# Reshaping a nanobody against a DUF5063 protein

A lone tryptophan sits on a helix in this binding site, with acidic side chains all around it. It belongs to the target, a DUF5063 domain-containing protein from a Bacteroidota bacterium, and the binder was a nanobody. All structures and effects here came from prediction and may not hold for real binding.

Target sequence: MGKNIDNIVYSKNVLEFTTVANEYCSFIEKAYKGSQKDFFVKIQKILPLLYLKASLLPELKIISSEGSEKFVSLEEWELINNNIKLLLSDFDTFKEVYDPLMQEEEDSSSVSIAENIADIYQDLKDYVSLYNIGSIEMMNDAICECKNNFKKYWGQRLVNILRPIHHIVYGDKKLNTDVNTETKKRDKNSWNISQQFENLDNDE

Starting nanobody: DVQLVESGGGLVQPGGSLRLSCAASESIAGIDTLAWYRQGPGEQRELVAVIRQVGPPRYADSVKGRFTISRDNAKNMVYLLMSNLRPEDTAVYYCNRVSSEPWGQGTQVTVSS

Structure prediction before any mutation:
Amino acid sequence: MGKNIDNIVYSKNVLEFTTVANEYCSFIEKAYKGSQKDFFVKIQKILPLLYLKASLLPELKIISSEGSEKFVSLEEWELINNNIKLLLSDFDTFKEVYDPLMQEEEDSSSVSIAENIADIYQDLKDYVSLYNIGSIEMMNDAICECKNNFKKYWGQRLVNILRPIHHIVYGDKKLNTDVNTETKKRDKNSWNISQQFENLDNDE
Amino acid sequence: DVQLVESGGGLVQPGGSLRLSCAASESIAGIDTLAWYRQGPGEQRELVAVIRQVGPPRYADSVKGRFTISRDNAKNMVYLLMSNLRPEDTAVYYCNRVSSEPWGQGTQVTVSS
Repeated sequence: MGKNIDNIVYSKNVLEFTTVANEYCSFIEKAYKGSQKDFFVKIQKILPLLYLKASLLPELKIISSEGSEKFVSLEEWELINNNIKLLLSDFDTFKEVYDPLMQEEEDSSSVSIAENIADIYQDLKDYVSLYNIGSIEMMNDAICECKNNFKKYWGQRLVNILRPIHHIVYGDKKLNTDVNTETKKRDKNSWNISQQFENLDNDE
Repeated sequence: DVQLVESGGGLVQPGGSLRLSCAASESIAGIDTLAWYRQGPGEQRELVAVIRQVGPPRYADSVKGRFTISRDNAKNMVYLLMSNLRPEDTAVYYCNRVSSEPWGQGTQVTVSS
């Protein structure tokens, strides 16, 4: 009875996805502390692994009639977005490259790597926060909603940024290797990401 | 670049409602993320609401439950339905893509008795 749900929410595929989701969130929260090159080299590895593990999540059905709680506020999303934009600088925004499989040349949108990273962060942080609350029904619904949102939108957002990231990492352009220990160039109107995540980390 | 023109602001009493409109110069069907911002007197511009092609809209805590963002791709329009308005909602409201320039002129909302 409860053992079937217990087996699923603690299954290898769920545990492995949750580990990668936590790694993604932690890396993004601390990205401002590293260099632009370090960011691109690492995110280029994390994103394909995240996609693989998400694709292996079980197909579950919602148990509770209530919607899942959201943990990332609009302000927190905006802070992530702004900090990543500052880190990425001129590499953040690009138009999709023409793809021979696309039928219409003008269908492509301008793409922000930082916006997509923040969108993925929002979904994954909501997931790991809810999963860690720990009731079996809540964990089941977190997995179900995360998988459904992966299928509907954030999986596509992940794919959208992989191509430009690959080109950036393996292309001809030089990435900044300097670690900027001064954050005064960043948008002062944004909350300090480090302070927010330090507060979250101090919930012990 | 898509030009976005805000309208529908005005003077309203506390507890009242307004519907802001944002007309786009080009199709918004290819724009995933659209947003409303506001800037009060002497304040920084703040993000109020975000809507994507897919997924639920998101709201600042100060307006959650009172404001509703929507989009109509067929009409190239973004809307902000504001209800139960308060004096602190007084601001110039802007429609834009997230973190994008340039900004339009905005539309003034004034909530006062």

Numbering runs sequentially along each chain, with no antibody scheme. Swaps always refer to the binder, and each design was compared with the best so far, the current lead.

At the start, binder V98 in CDR3 rested on that tryptophan, target W77, while framework L47 lay against target L74 and E78. In CDR2, R52 formed a salt bridge with target D119, and R58 hydrogen-bonded to target Q122 and the V72 backbone.

## Design 1: R52Y, R58V, S99G

The first design combined R to Y at position 52, R to V at position 58 and S to G at position 99. The predicted call was much weaker binding. No reliable pose emerged. Tyrosine lacks the charge to pair with target D119 and valine has no polar tip for Q122, though neither loss was tested alone here.

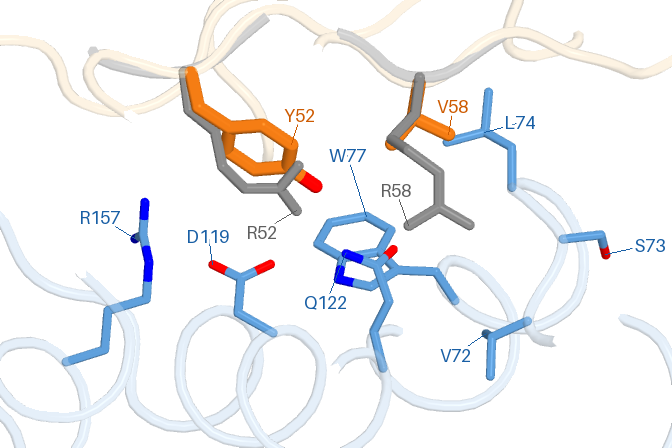
Binder R52Y and R58V laid onto the earlier pose near target V72, D119 and Q122, with old side chains gray, new ones orange and target residues blue. Here and below, any dashes link polar atoms that lie close in one sampled model; some don't hold up in repeat predictions, and the text doesn't count them.

## Design 2: G30S, R58Q, S99W

The variant with G to S at position 30, R to Q at position 58 and S to W at position 99 was predicted to bind far worse. It could not be placed with confidence. Binder S99 had only grazed target N81, N82 and K85, and a bulky tryptophan may have suited that polar patch poorly.

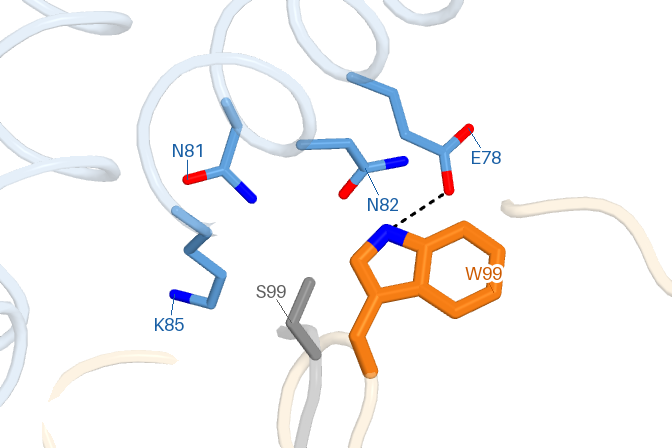
Binder S99W beside target E78, N81, N82 and K85.

## Design 3: R97N, V98R, S99W

For R to N at position 97, V to R at position 98 and S to W at position 99, the computed effect was strongly unfavorable. These CDR3 swaps replaced the valine on target W77 and both its neighbors. With no dependable pose, the cause stayed open.

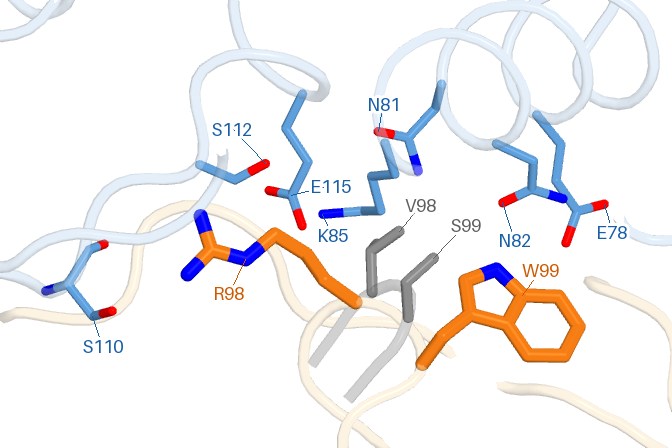
Binder V98R and S99W laid onto the earlier pose near target N81, K85 and E115.

## Design 4: R97G

Judged against the current lead, R to G at position 97 greatly diminished predicted binding. The pose again became uncertain. Binder R97 had hardly reached target S110, so its contacts did not explain the loss; perhaps it supported the shape of CDR3.

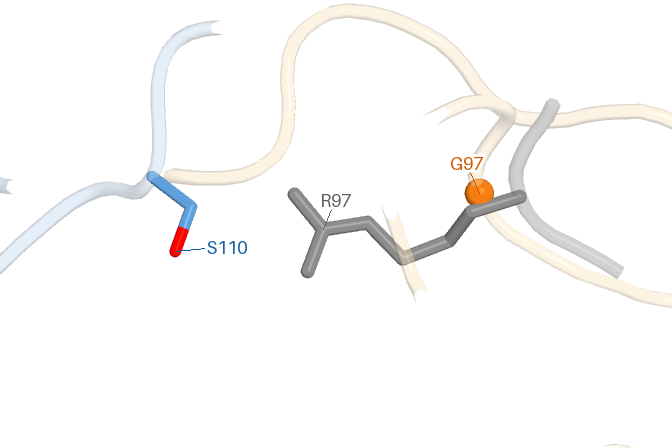
Binder R97G near target S110.

## Design 5: G55R

Swapping G to R at position 55 was expected to improve binding greatly. The CDR2 glycine had just brushed target Y153. Arginine lay against that ring and formed a salt bridge with target D123, suggesting that both its length and its charge were useful. Binder R97 also gained a hydrogen bond to the target S110 backbone. This became the current lead.

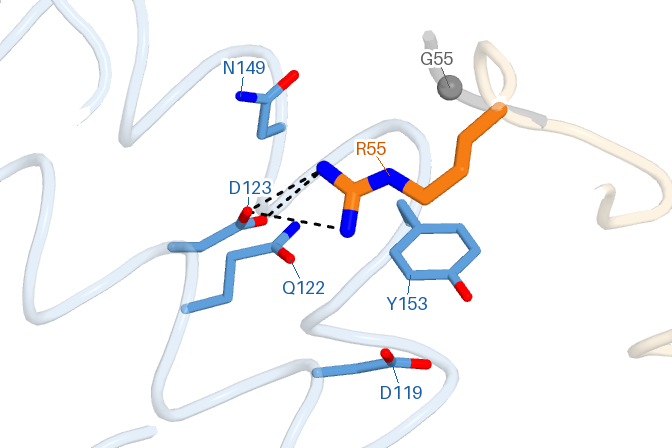
Binder G55R among target D119, Q122, D123 and Y153.

## Design 6: T33H, R55M, V98H

Next came T to H at position 33, R to M at position 55 and V to H at position 98, with a predicted call of much weaker binding. Binder H33 hydrogen-bonded to target E115 and D119. However, M55 kept the Y153 packing without the D123 salt bridge, and H98 left target W77. The added hydrogen bonds apparently could not compensate.

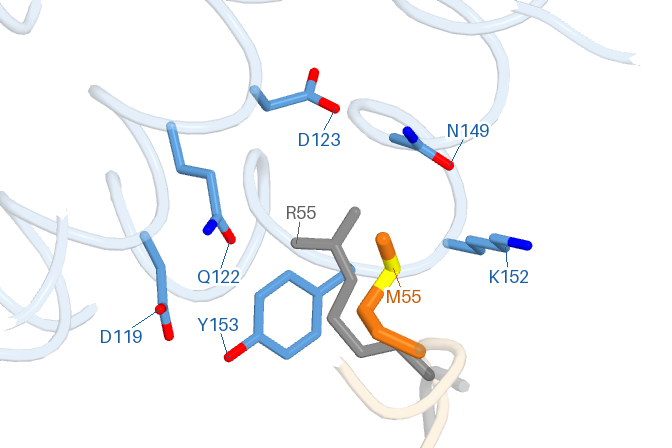
Binder R55M near target D123, N149 and Y153.

## Design 7: R55Y, R58D, V98M

The variant carrying R to Y at position 55, R to D at position 58 and V to M at position 98 bound far worse in the model. No convincing pose was found. Removing two arginines and adding an aspartate plausibly made CDR2 a poor match for the acidic surface.

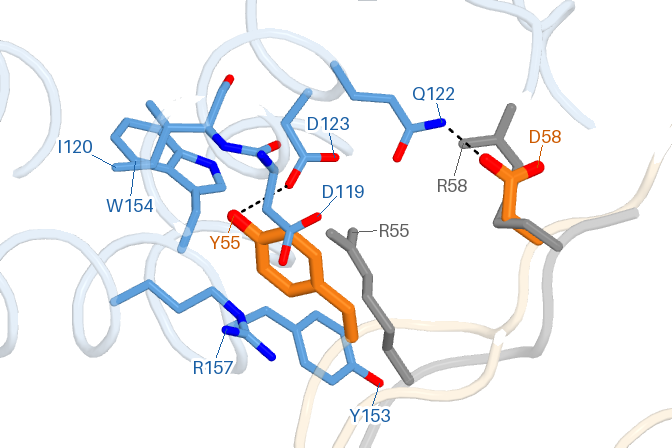
Binder R55Y and R58D near target D119, Q122, D123 and Y153.

## Design 8: P56G, P57D, R58Q

Together, P to G at position 56, P to D at position 57 and R to Q at position 58 had a favorable predicted effect. Binder Q58 kept the hydrogen bonds to target V72 and Q122 and added packing on L74, so these bonds needed no positive charge. Positions 56 and 57 made no lasting contact, but losing the prolines may have relaxed CDR2, where R55 gained a bond to the target D119 backbone. All three swaps were carried forward.

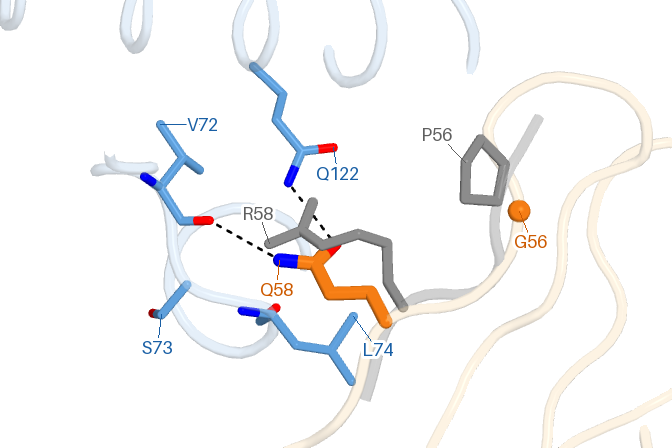
Binder R58Q and P56G near target V72, L74 and Q122.

## Design 9: A29L, D32E, S99Q

Relative to the current lead, A to L at position 29, D to E at position 32 and S to Q at position 99 reduced predicted binding. Binder L29 found no steady partner. The longer E32 kept the salt bridge to target R157 but lost the hydrogen bond to Y153, while Q99 gained target N81 and gave up K85. The cost could not be assigned to one swap.

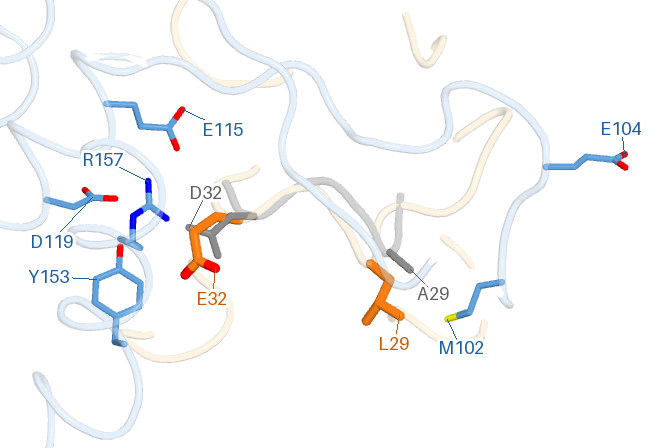
Binder D32E and A29L near target M102, Y153 and R157.

## Design 10: S100T

Changing S to T at position 100 was expected to weaken binding. Neither residue touched the target consistently, so the effect was probably indirect: binder D32 stopped packing on target R157, and binder S99 on target K85.

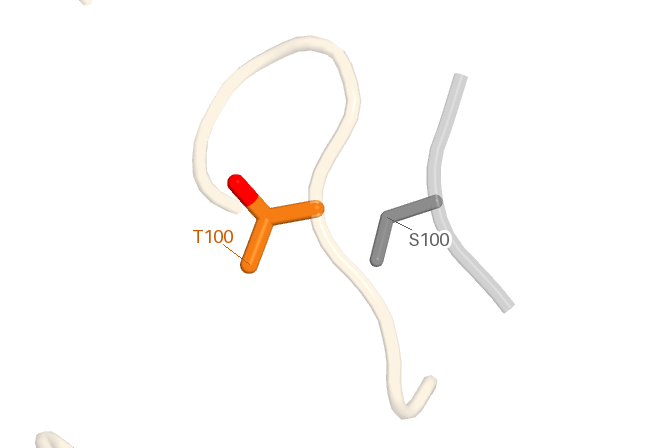
Binder S100T, with no target residue close enough to draw.

## Design 11: V98R, S99Q, S100T

For V to R at position 98, S to Q at position 99 and S to T at position 100, the predicted call was a large loss of binding. The pose shifted, and binder R98 left target W77 for E115, close to the like-charged R157. Binder T33 and D32 lost their hydrogen bonds to target E115 and Y153. A new salt bridge from binder R55 to target D126 seemingly did not make up for this.

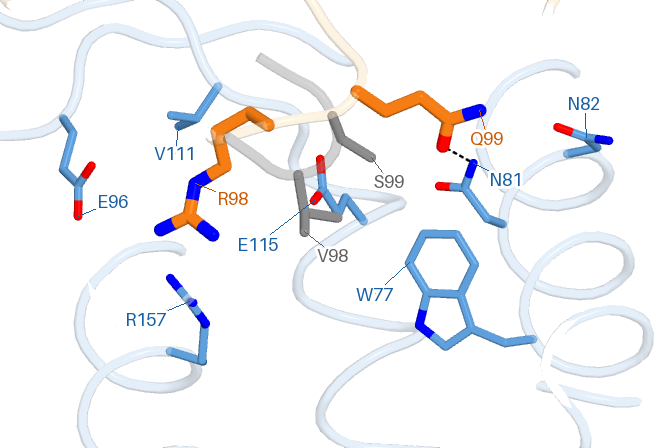
Binder V98R and S99Q near target W77, N81, E115 and R157, with the old binder laid onto the new pose.

## Design 12: R52S

The variant with R to S at position 52 was predicted to bind far worse. Serine is too short and uncharged to replace the salt bridge with target D119, and no trustworthy pose remained. This single swap marked R52 as a likely anchor.

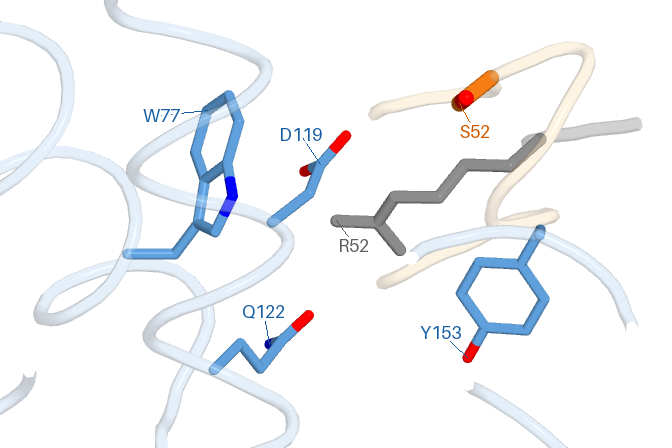
Binder R52S near target W77, D119, Q122 and Y153.

## Design 13: D32A

The modelled effect of D to A at position 32 was unfavorable. Alanine relieved the like-charge crowding with target E115 and D119, but gave up the R157 salt bridge and Y153 hydrogen bond. Since glutamate had also lost the Y153 bond, aspartate's particular reach probably mattered in this pose.

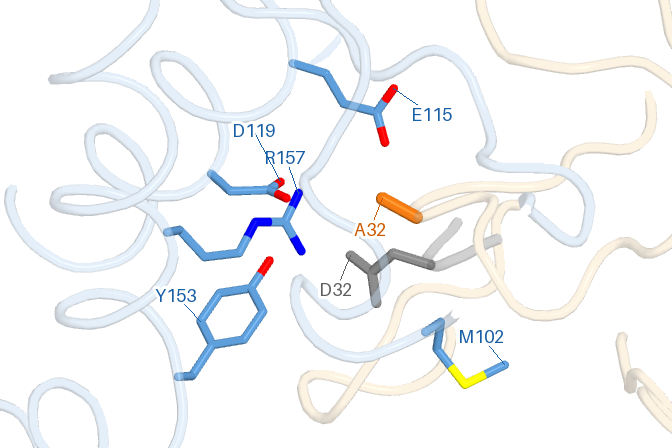
Binder D32A among target E115, D119, Y153 and R157.

## Design 14: T33K, V98R, S99Q

Against the current lead, T to K at position 33, V to R at position 98 and S to Q at position 99 improved predicted binding. The pose moved. Where threonine had hydrogen-bonded to target E115, binder K33 formed salt bridges with both E115 and D119. Binder R98 settled on target V111, Q99 bonded to target N81, S112 and E115, and R52 reached target D123.

Design 11 had shared R98 and Q99 but carried T100 and lacked the lysine, which suggested that K33 helped this arrangement work. Design 14 became the current lead.

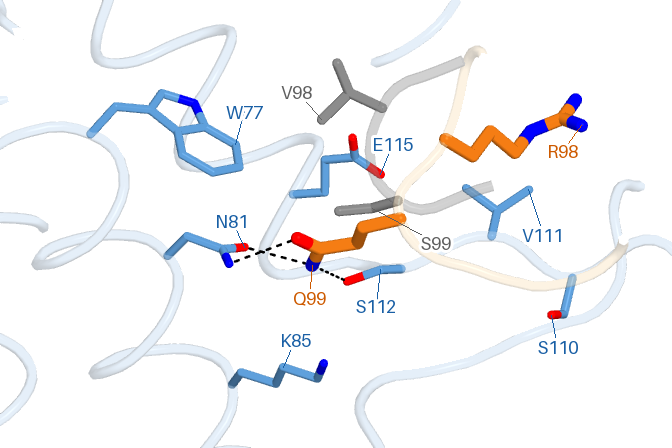
Binder S99Q and V98R near target N81, V111, S112 and E115, with the old binder laid onto the new pose.

## Design 15: G30S, V54Y, S100T

Combining G to S at position 30, V to Y at position 54 and S to T at position 100 was expected to improve binding. Position 30 stayed out of steady contact, while binder Y54 packed on target K152 instead of N149. Binder T100 kept serine's bond to the target S110 backbone and added packing on S110 and S112. Unlike in design 10, it now had a surface to lean on. All three swaps were kept.

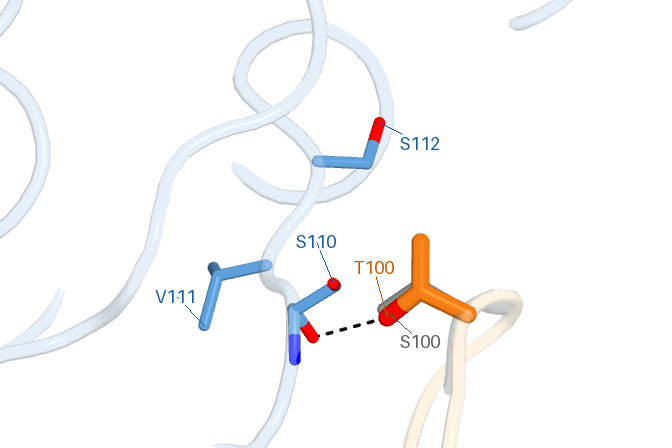
Binder S100T beside target S110, V111 and S112.

## Design 16: K33Y, V50K, R52W

With K to Y at position 33, V to K at position 50 and R to W at position 52, the predicted call was much weaker binding. Binder Y33 offered target E115 a hydrogen bond in place of a salt bridge. Binder W52 still packed on target Y153 but lost Q122 and D123. Although K50 paired with target D119, the aromatic rings seemed poor substitutes for the charges.

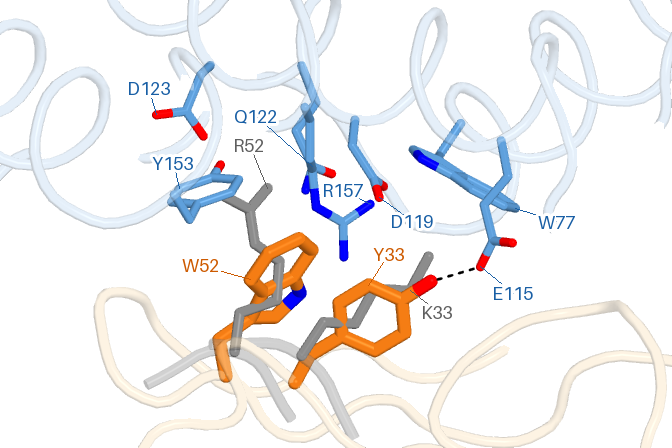
Binder R52W and K33Y near target E115, D119, D123 and Y153.

## Design 17: K33T, Y54V, T100S

The variant reverting K to T at position 33, Y to V at position 54 and T to S at position 100 was computed to bind far worse. Binder T33 bonded to target R157, leaving the acidic pair, and R52 moved from target D123 back to D119. Binder V54 still touched target K152, but S100 lost hold of the target strand. The result fit an important role for K33 without isolating it.

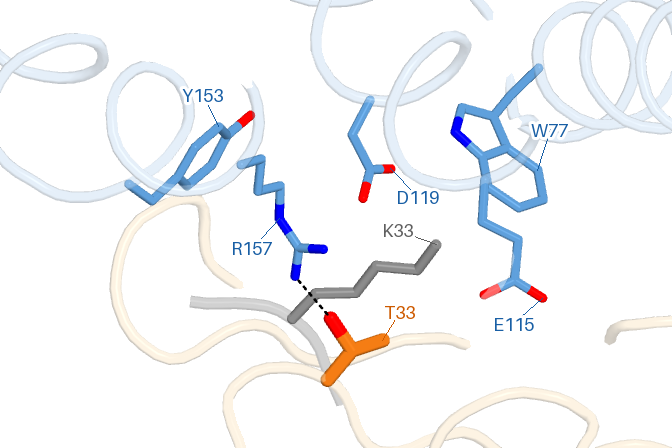
Binder K33T near target E115, D119 and R157.

## Design 18: Y54W, R55S, R98F

The predicted effect of Y to W at position 54, R to S at position 55 and R to F at position 98 was strongly unfavorable. In the current lead, binder R55 and R98 had formed salt bridges with target D126 and E96. Both vanished as the pose shifted, along with the link from binder R52 to target D123. Binder W54 and S55 rested on target Y153 and F98 on W77, but this packing apparently could not replace the charge pairs.

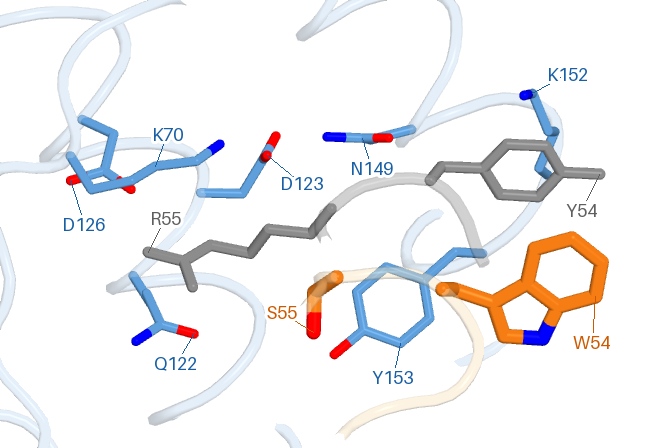
Binder R55S and Y54W near target D126, K152 and Y153.

## What this target wants from a binder

Design 15 was the best overall, with a confidently modelled interface and much better predicted binding than the start. It gathered the swaps of designs 5, 8, 14 and 15.

Final nanobody: DVQLVESGGGLVQPGGSLRLSCAASESIASIDKLAWYRQGPGEQRELVAVIRQYRGDQYADSVKGRFTISRDNAKNMVYLLMSNLRPEDTAVYYCNRRQTEPWGQGTQVTVSS

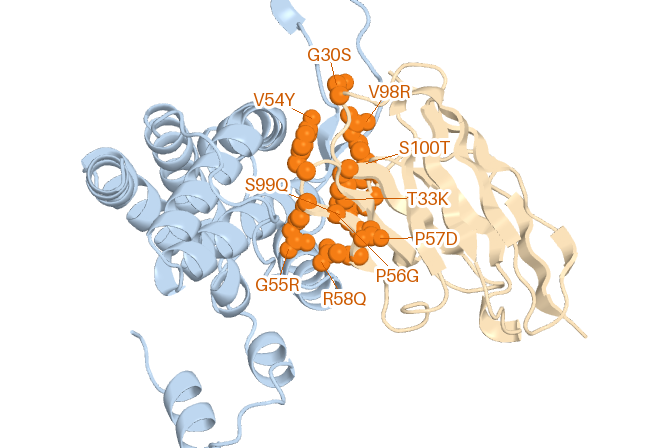
The final complex, with the target pale blue, the binder pale orange and side chains that differ from the start as orange spheres.

Above all, the predictions favored long, positive side chains facing the target's acids: binder K33 at E115 and D119, R52 at D123, R55 at D126 and R98 at E96. Single swaps supported R52 and R55, while the case for K33 and R98 rested on combinations.

Around those charges, the models favored neutral hydrogen bonders: binder Q58 at target V72 and Q122, Q99 at N81 and S112, and T100 at the S110 backbone. Packing came from binder L47 on target L74, W77 and E78, and from Y54 on K152.

The predictions argued against replacing the final basic residues with small or aromatic ones, and against trimming binder D32 or R97. They also favored judging each swap in its setting, since R98, Q99 and T100 all appeared in losing designs before joining the best one.